Mutating a minibinder against fire ant venom allergen 2

The binder covered a patch of helices and loops on venom allergen 2 from Solenopsis invicta, a surface where charged and polar side chains lie among valines, prolines and cysteines. All structures and binding effects described here were computed, and none was measured.

Target sequence: DNKELKIIRKDVAECLRTLPKCGNQPDDPLARVDVWHCAMAKRGVYDNPDPAVIKERSMKMCTKIITDPANVENCKKVASRCVDRETQGPKSNRQKAVNIIGCALRAGVAETTVLARKK

Starting 93-residue minibinder: MDELDRRLLRKVLSEEELKEFEKVFNEDLDAAYDILSRLVGFDAFEIIAYALEAEAFYIADNNKDPDKYSPEELERVKRARLENAEKALERYR

Here is the predicted structure of the unmutated complex.
Amino acid sequence: DNKELKIIRKDVAECLRTLPKCGNQPDDPLARVDVWHCAMAKRGVYDNPDPAVIKERSMKMCTKIITDPANVENCKKVASRCVDRETQGPKSNRQKAVNIIGCALRAGVAETTVLARKK
Amino acid sequence: MDELDRRLLRKVLSEEELKEFEKVFNEDLDAAYDILSRLVGFDAFEIIAYALEAEAFYIADNNKDPDKYSPEELERVKRARLENAEKALERYR
């Protein structure tokens, strides 16, 4: 949906403005865990710490930011795996969300989104 | 929490609020962050939280085993993120 995508693009731009790059972080803002976490948190993906809810909301986000059906399905599989993997153990809910994003970015999901720079 | 964390938090919290935050932070990090977000608003909270968790974000960005980072590297990252956070908070005064 173009309206939801405009909101997400605005959220990414705002996150980039509030989170200046530091250290060895990637130059591409959509390769940065902190930018993605910030944008997804603004959409409420992590408001409920129940892993099942995070998974549901993450999968719904896949459908909003990816147009190719095969890439949507891959995004959903990655989201499910990353939530299952990264919500184990005693870490805070915020740290778990950070690690979920890191897991998804390592799996290459960001490059398949309409947010990514072309070529 | 270390002294760099306290320096950042003093930009937005009174000494009384900082003492309360640190007490809760040591007991329940999620509860502490809920308190902080209520006190400072969402955007300021995000700036601060990312600085407090600089090591976790750096590890996630660089995809290395946490045990393979030197303490000096992690301290450098922490300091840089805190300095950036202080600058970013100027907009929300």
């Amino acid at each position: 949906d173009n309206k939801e995508l405009k909101i997400i693009r605005k959220d990414v731009a705002e996150c980039l403005r509030t989170l200046p790059k530091c250290g060895n972080q990637p130059d591409d803002p959509l390769a940065r865990v902190d930018v993605w976490h910030c944008a997804m948190a603004k959409r409420g993906v992590y408001d409920n710490p129940d892993p099942a809810v995070i998974k549901e909301r993450s999968m719904k986000m896949c459908t909003k930011i990816i147009t190719d059906p095969a890439n949507v399905e891959n995004c959903k599989k990655v989201a499910s795996r990353c939530v299952d993997r990264e919500t184990q153990g005693p870490k805070s809910n915020r740290q778990k969300a950070v690690n979920i994003i890191g897991c998804a970015l390592r799996a290459g999901v960001a490059e398949t989104t309409v947010l990514a720079r072309k070529k | 929490m270390d002294e760099l964390d306290r320096r950042l938090l003093r930009k937005v919290l009174s000494e009384e609020e900082l003492k309360e935050f640190e007490k809760v932070f040591n007991e329940d990090l999620d509860a502490a962050y809920d308190i902080l977000s209520r006190l400072v608003g969402f955007d300021a909270f995000e700036i601060i939280a990312y600085a407090l968790e600089a090591e976790a974000f750096y590890i996630a960005d660089n995809n290395k085993d946490p045990d393979k980072y030197s303490p000096e590297e992690l301290e450098r990252v922490k300091r840089a993120r805190l300095e950036n956070a202080e600058k970013a908070l100027e907009r929300y005064r």

The binder's fourth helix supplied most of the starting interface, flanked by its third and fifth. Each round mutated the best design so far, called the reference, and was judged against it.

Round 1 introduced Y50K/N63L, and predicted binding improved slightly. In the binder's fourth helix, Tyr50 had lain against the target's Leu19, Asp34, His37 and Cys38. Lys50 instead formed a salt bridge with Asp34 and hydrogen bonds to target Gln25 and the Pro20 backbone, although it approached the like-charged Arg32. In a binder loop, Leu63 kept asparagine's contact with target Arg106 but lost its hydrogen bond. Neither mutation could be credited alone, and both entered the reference.

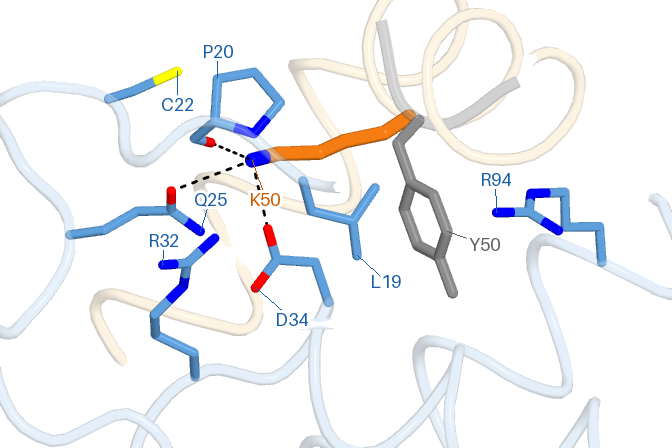
Y50K, with the old side chain gray, the new one orange and target residues, including Pro20, Gln25 and Asp34, blue. These views use one predicted model apiece and draw its polar contacts as dashes; the text goes by what most predictions agree on, which may be fewer bonds.

Edited by F42A in round 2, the binder was predicted to bind about as strongly as before. Its Phe42, in the fourth helix, had rested on the target's Cys38 and Lys42, whereas alanine made no lasting contact. The ring therefore seemed dispensable, but the reference stayed as it was.

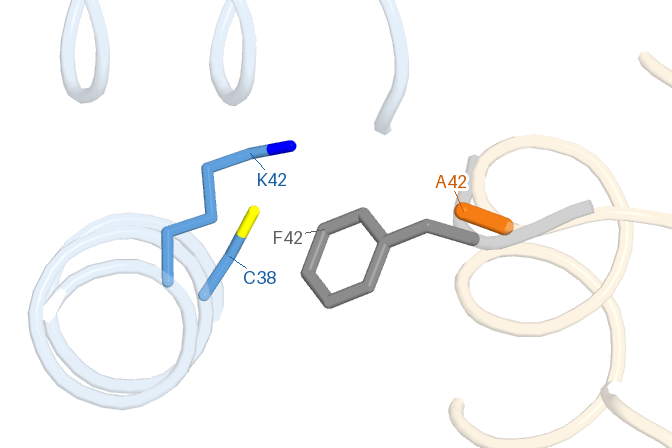
F42A beside target Cys38 and Lys42.

With F42V engineered in for round 3, the target was expected to find the binder a far looser partner. The binder could no longer be placed reliably, so contacts offered no explanation. Since alanine was tolerated, losing the ring was an unlikely cause. Valine branches at its beta carbon and may have suited the helix poorly. Phe42 stayed.

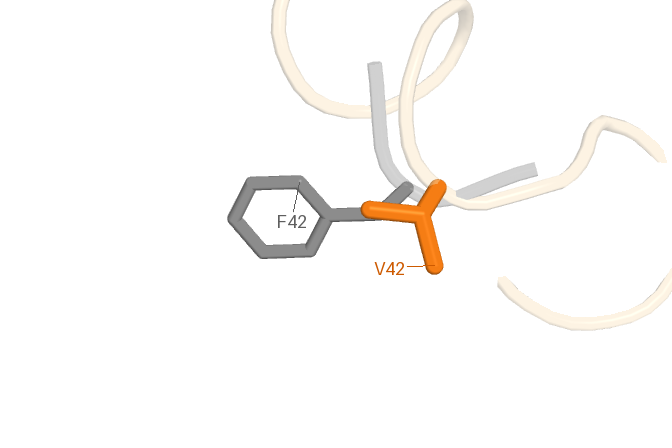
F42V, with the old binder laid onto the new pose and no target residues drawn.

In round 4, D43S/R81L lowered predicted binding sharply. The binder's Asp43 had touched target Thr18 and formed a salt bridge with Lys42, while its Arg81, in the fifth helix, had met target Cys22. No dependable arrangement of the complex emerged. Losing the salt bridge may have mattered, but the two effects could not be separated, and both mutations were dropped.

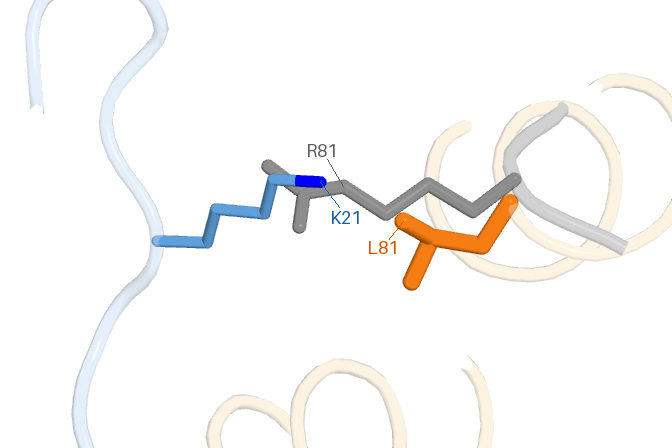
R81L near target Lys21, with the old binder laid onto the new pose.

Modelled binding after R81Y, in round 5, improved. Tyrosine lay against target Cys22 as arginine had, and contacts appeared elsewhere, between binder Phe42 and target Ala41 and between binder Phe45 and target Arg94. A flat, uncharged ring plausibly covered the cysteine better than a flexible, charged chain. Tyr81 joined the reference.

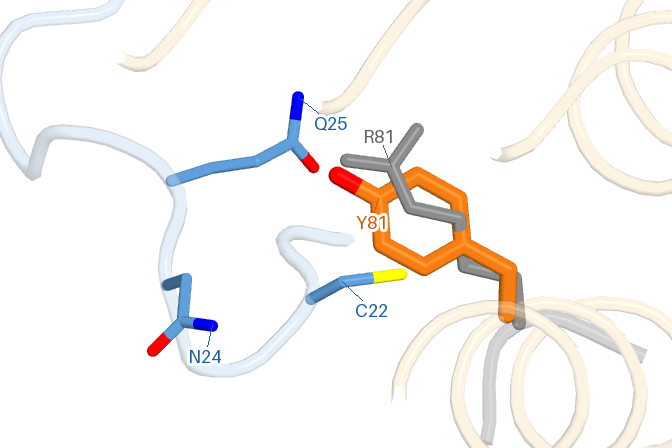
R81Y with target Cys22, Asn24 and Gln25.

Once edited by A60M in round 6, the binder was predicted to bind far more strongly. Its Ala60, late in the fourth helix, had reached only target Val33, whereas methionine spanned Val33 and Val98. The longer side chain probably buried nonpolar surface that alanine left open. Binder Asn62 also gained a hydrogen bond to target Asn24, while binder Asp61 lost one to the Val33 backbone. Met60 was carried forward.

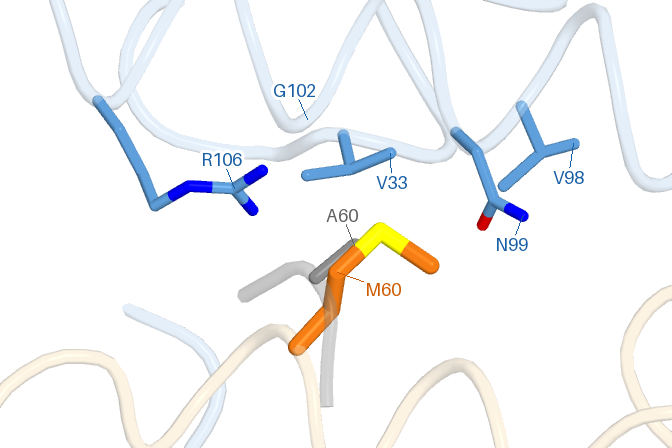
A60M among target Val33, Val98, Asn99, Gly102 and Arg106.

Engineering in I47S for round 7 gave the target a looser predicted partner. In the binder's fourth helix, Ile47 had nestled against target Thr18, and serine replaced that packing with a hydrogen bond to the threonine's backbone. Binder Met60 also lost target Val98, and like charges drew together elsewhere. The new bond apparently did not repay the lost nonpolar contact, and Ile47 was retained.

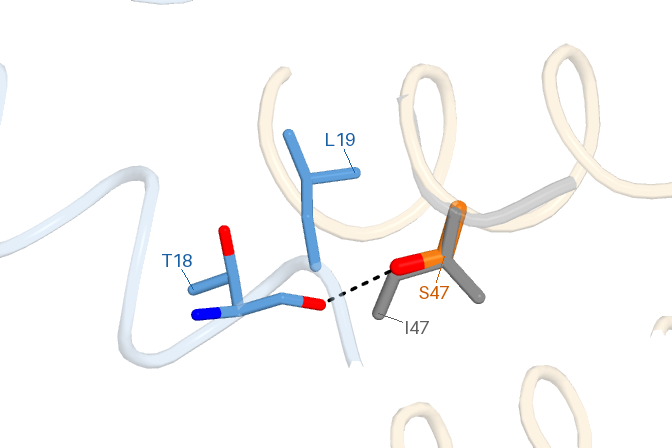
I47S beside target Thr18 and Leu19.

In round 8, K50Q/F57H/D61Q raised computed binding slightly. All three sat in the binder's fourth helix. Gln50 traded lysine's contacts, including the salt bridge, for a hydrogen bond to target Asp34, and removed the positive charge near target Arg32. Phe57 had touched the target's Asp34 and Val98, whereas His57 touched Asp34 and Gln25. Where Asp61 had hydrogen-bonded to Gln25, Gln61 lay against the target's Gln25, Pro26 and Val33 and bonded to the backbone of Ala31 and Val33. Binder Glu53 gained a hydrogen bond to target Ser92, and binder Met60 left Val98. The three mutations entered the reference together.

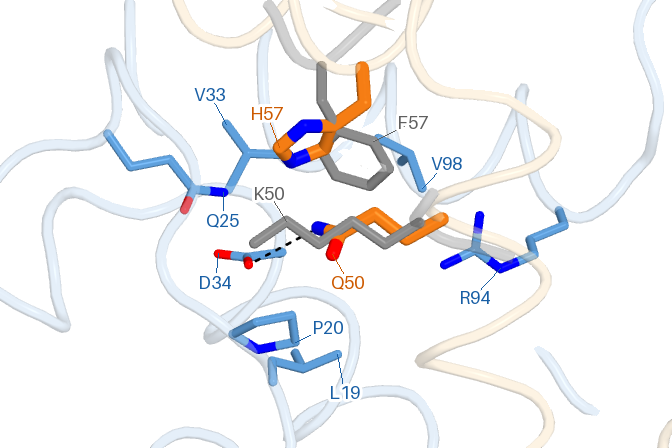
K50Q/F57H with target residues including Gln25, Asp34 and Val98.

Predicted binding after E46I/M60S, in round 9, was greatly reduced. The binder's Glu46, in the fourth helix, had made a hydrogen bond to target His37 and a salt bridge with Arg94, and its Met60 had covered the target's Val33, Asn99 and Gly102. The mutant had no trustworthy placement to inspect. Isoleucine cannot make those polar bonds and serine lacks methionine's reach, so either could have contributed. Neither was kept.

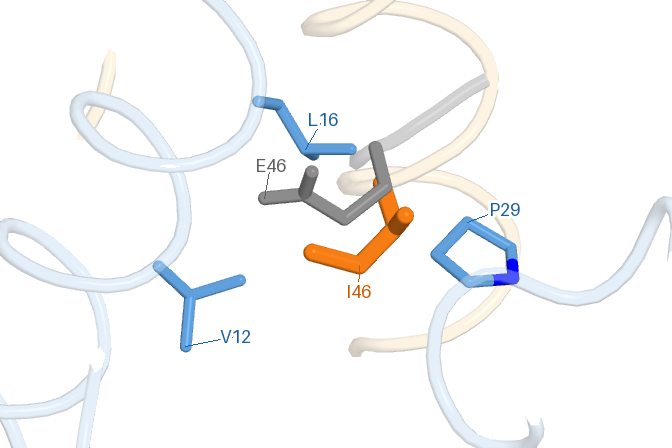
E46I with target Val12, Leu16 and Pro29, the old binder laid onto the new pose.

Carrying E53S in round 10, the binder was expected to bind less strongly. Its Glu53, midway along the fourth helix, had held target Arg94 by a salt bridge and Ser92 by a hydrogen bond. Serine only grazed the target's Arg94 and Gln95, which suggested that the site called for glutamate's length and charge. Glu53 remained.

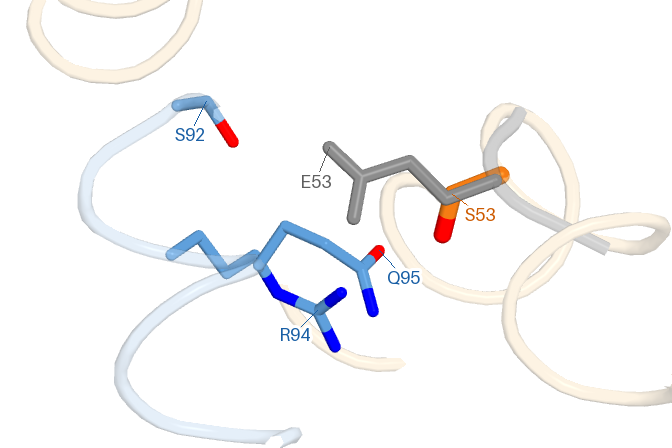
E53S with target Ser92, Arg94 and Gln95.

With N84M built in for round 11, the target met a looser partner in the prediction. Both asparagine and methionine, in the binder's fifth helix, rested on target Pro20 and Cys22, so local contacts did not explain the loss. Farther away, binder His57 changed partners and Glu53 lost its bond to target Ser92. The reference kept Asn84.

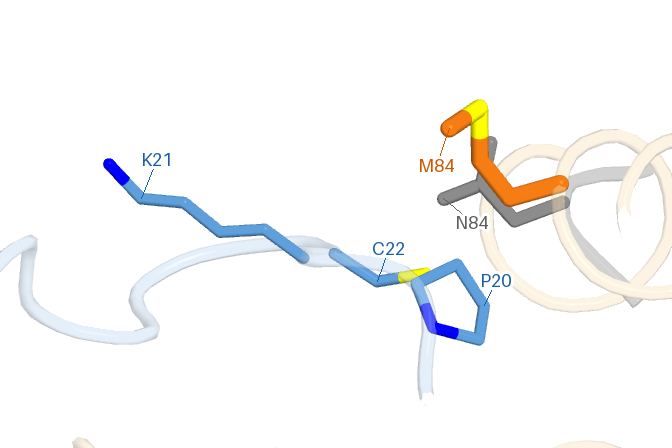
N84M beside target Pro20, Lys21 and Cys22.

In round 12, H57F/M60L/Q61D lowered modelled binding. Binder Phe57 kept target Asp34 but exchanged Gln25 for Arg94 and Val98. Binder Leu60 touched only Val98, giving up methionine's contacts with Val33, Asn99 and Gly102. Binder Asp61 engaged only target Gln25, without glutamine's backbone hydrogen bonds. This round could not apportion the loss, and the set was discarded.

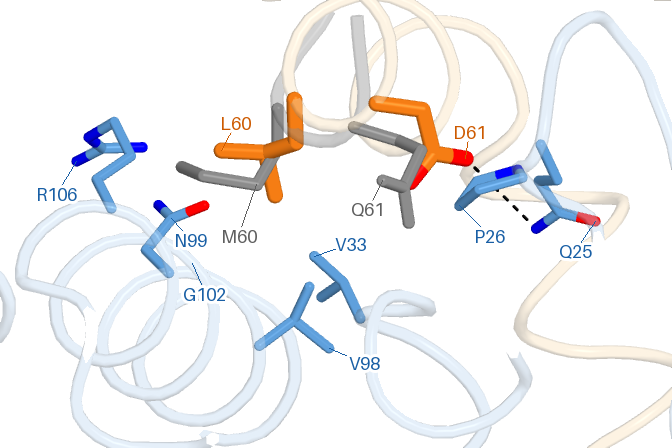
M60L/Q61D with target residues including Gln25, Val33, Val98 and Asn99.

Computed binding after Q61D alone, in round 13, was reduced. The binder's aspartate merely brushed target Gln25 and Val33, and the hydrogen bonds to the Ala31 and Val33 backbone disappeared. This isolated a benefit of Gln61, which stayed, although either aspartate's shorter reach or its charge could have caused the drop.

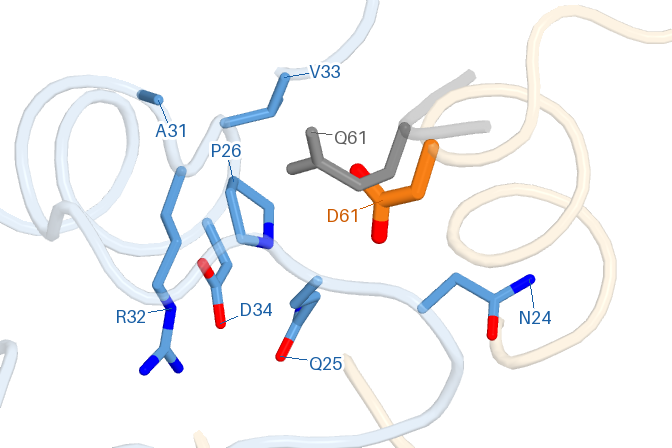
Q61D with target residues including Gln25, Ala31 and Val33.

Edited by Q61N in round 14, the binder was predicted to bind less strongly. Asparagine kept a neutral amide but, being one methylene shorter, only skimmed the target's Asn24, Gln25 and Pro26 and lost the backbone bonds. Because both shorter residues fared worse, charged or not, reach seemed the likelier requirement. Gln61 was retained.

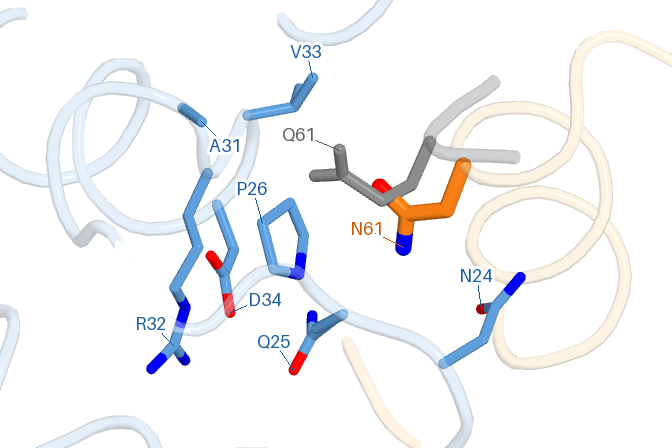
Q61N with target residues including Asn24, Gln25 and Pro26.

The best design was thus the reference from round 8. It differed from the start by Y50Q/F57H/A60M/D61Q/N63L/R81Y and was predicted to bind far better, with a confidently modelled interface.

Final sequence: MDELDRRLLRKVLSEEELKEFEKVFNEDLDAAYDILSRLVGFDAFEIIAQALEAEAHYIMQNLKDPDKYSPEELERVKRAYLENAEKALERYR

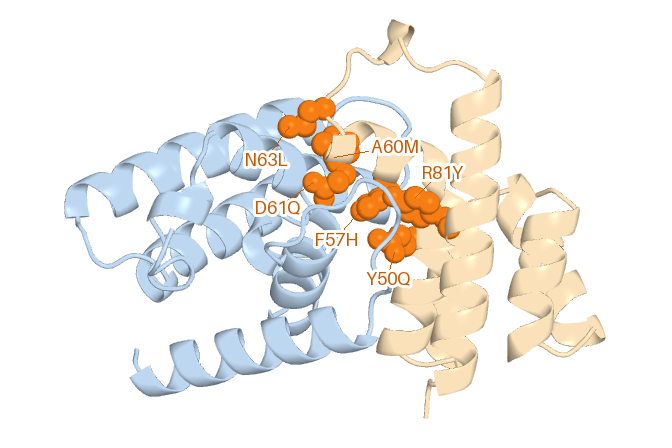
The final complex, with the target pale blue, the binder pale orange and side chains that differ from the start as orange spheres.

The predictions favored a binder whose fourth helix carried the interface, with a long nonpolar methionine at position 60 over target Val33 and a glutamine at 61 to reach the backbone of target Ala31 and Val33. They also favored glutamate at binder position 53 facing target Arg94, nonpolar isoleucine at 47 against target Thr18 and, in the fifth helix, aromatic tyrosine at 81 on target Cys22. The binder's acidic Asp43 and Glu46, along with Gln50, His57 and Leu63, were supported only by combined mutations. The changes to avoid, by these predictions, were shorter side chains at binder positions 47, 53, 60 and 61, methionine at 84, and valine at 42, even though alanine was tolerated there.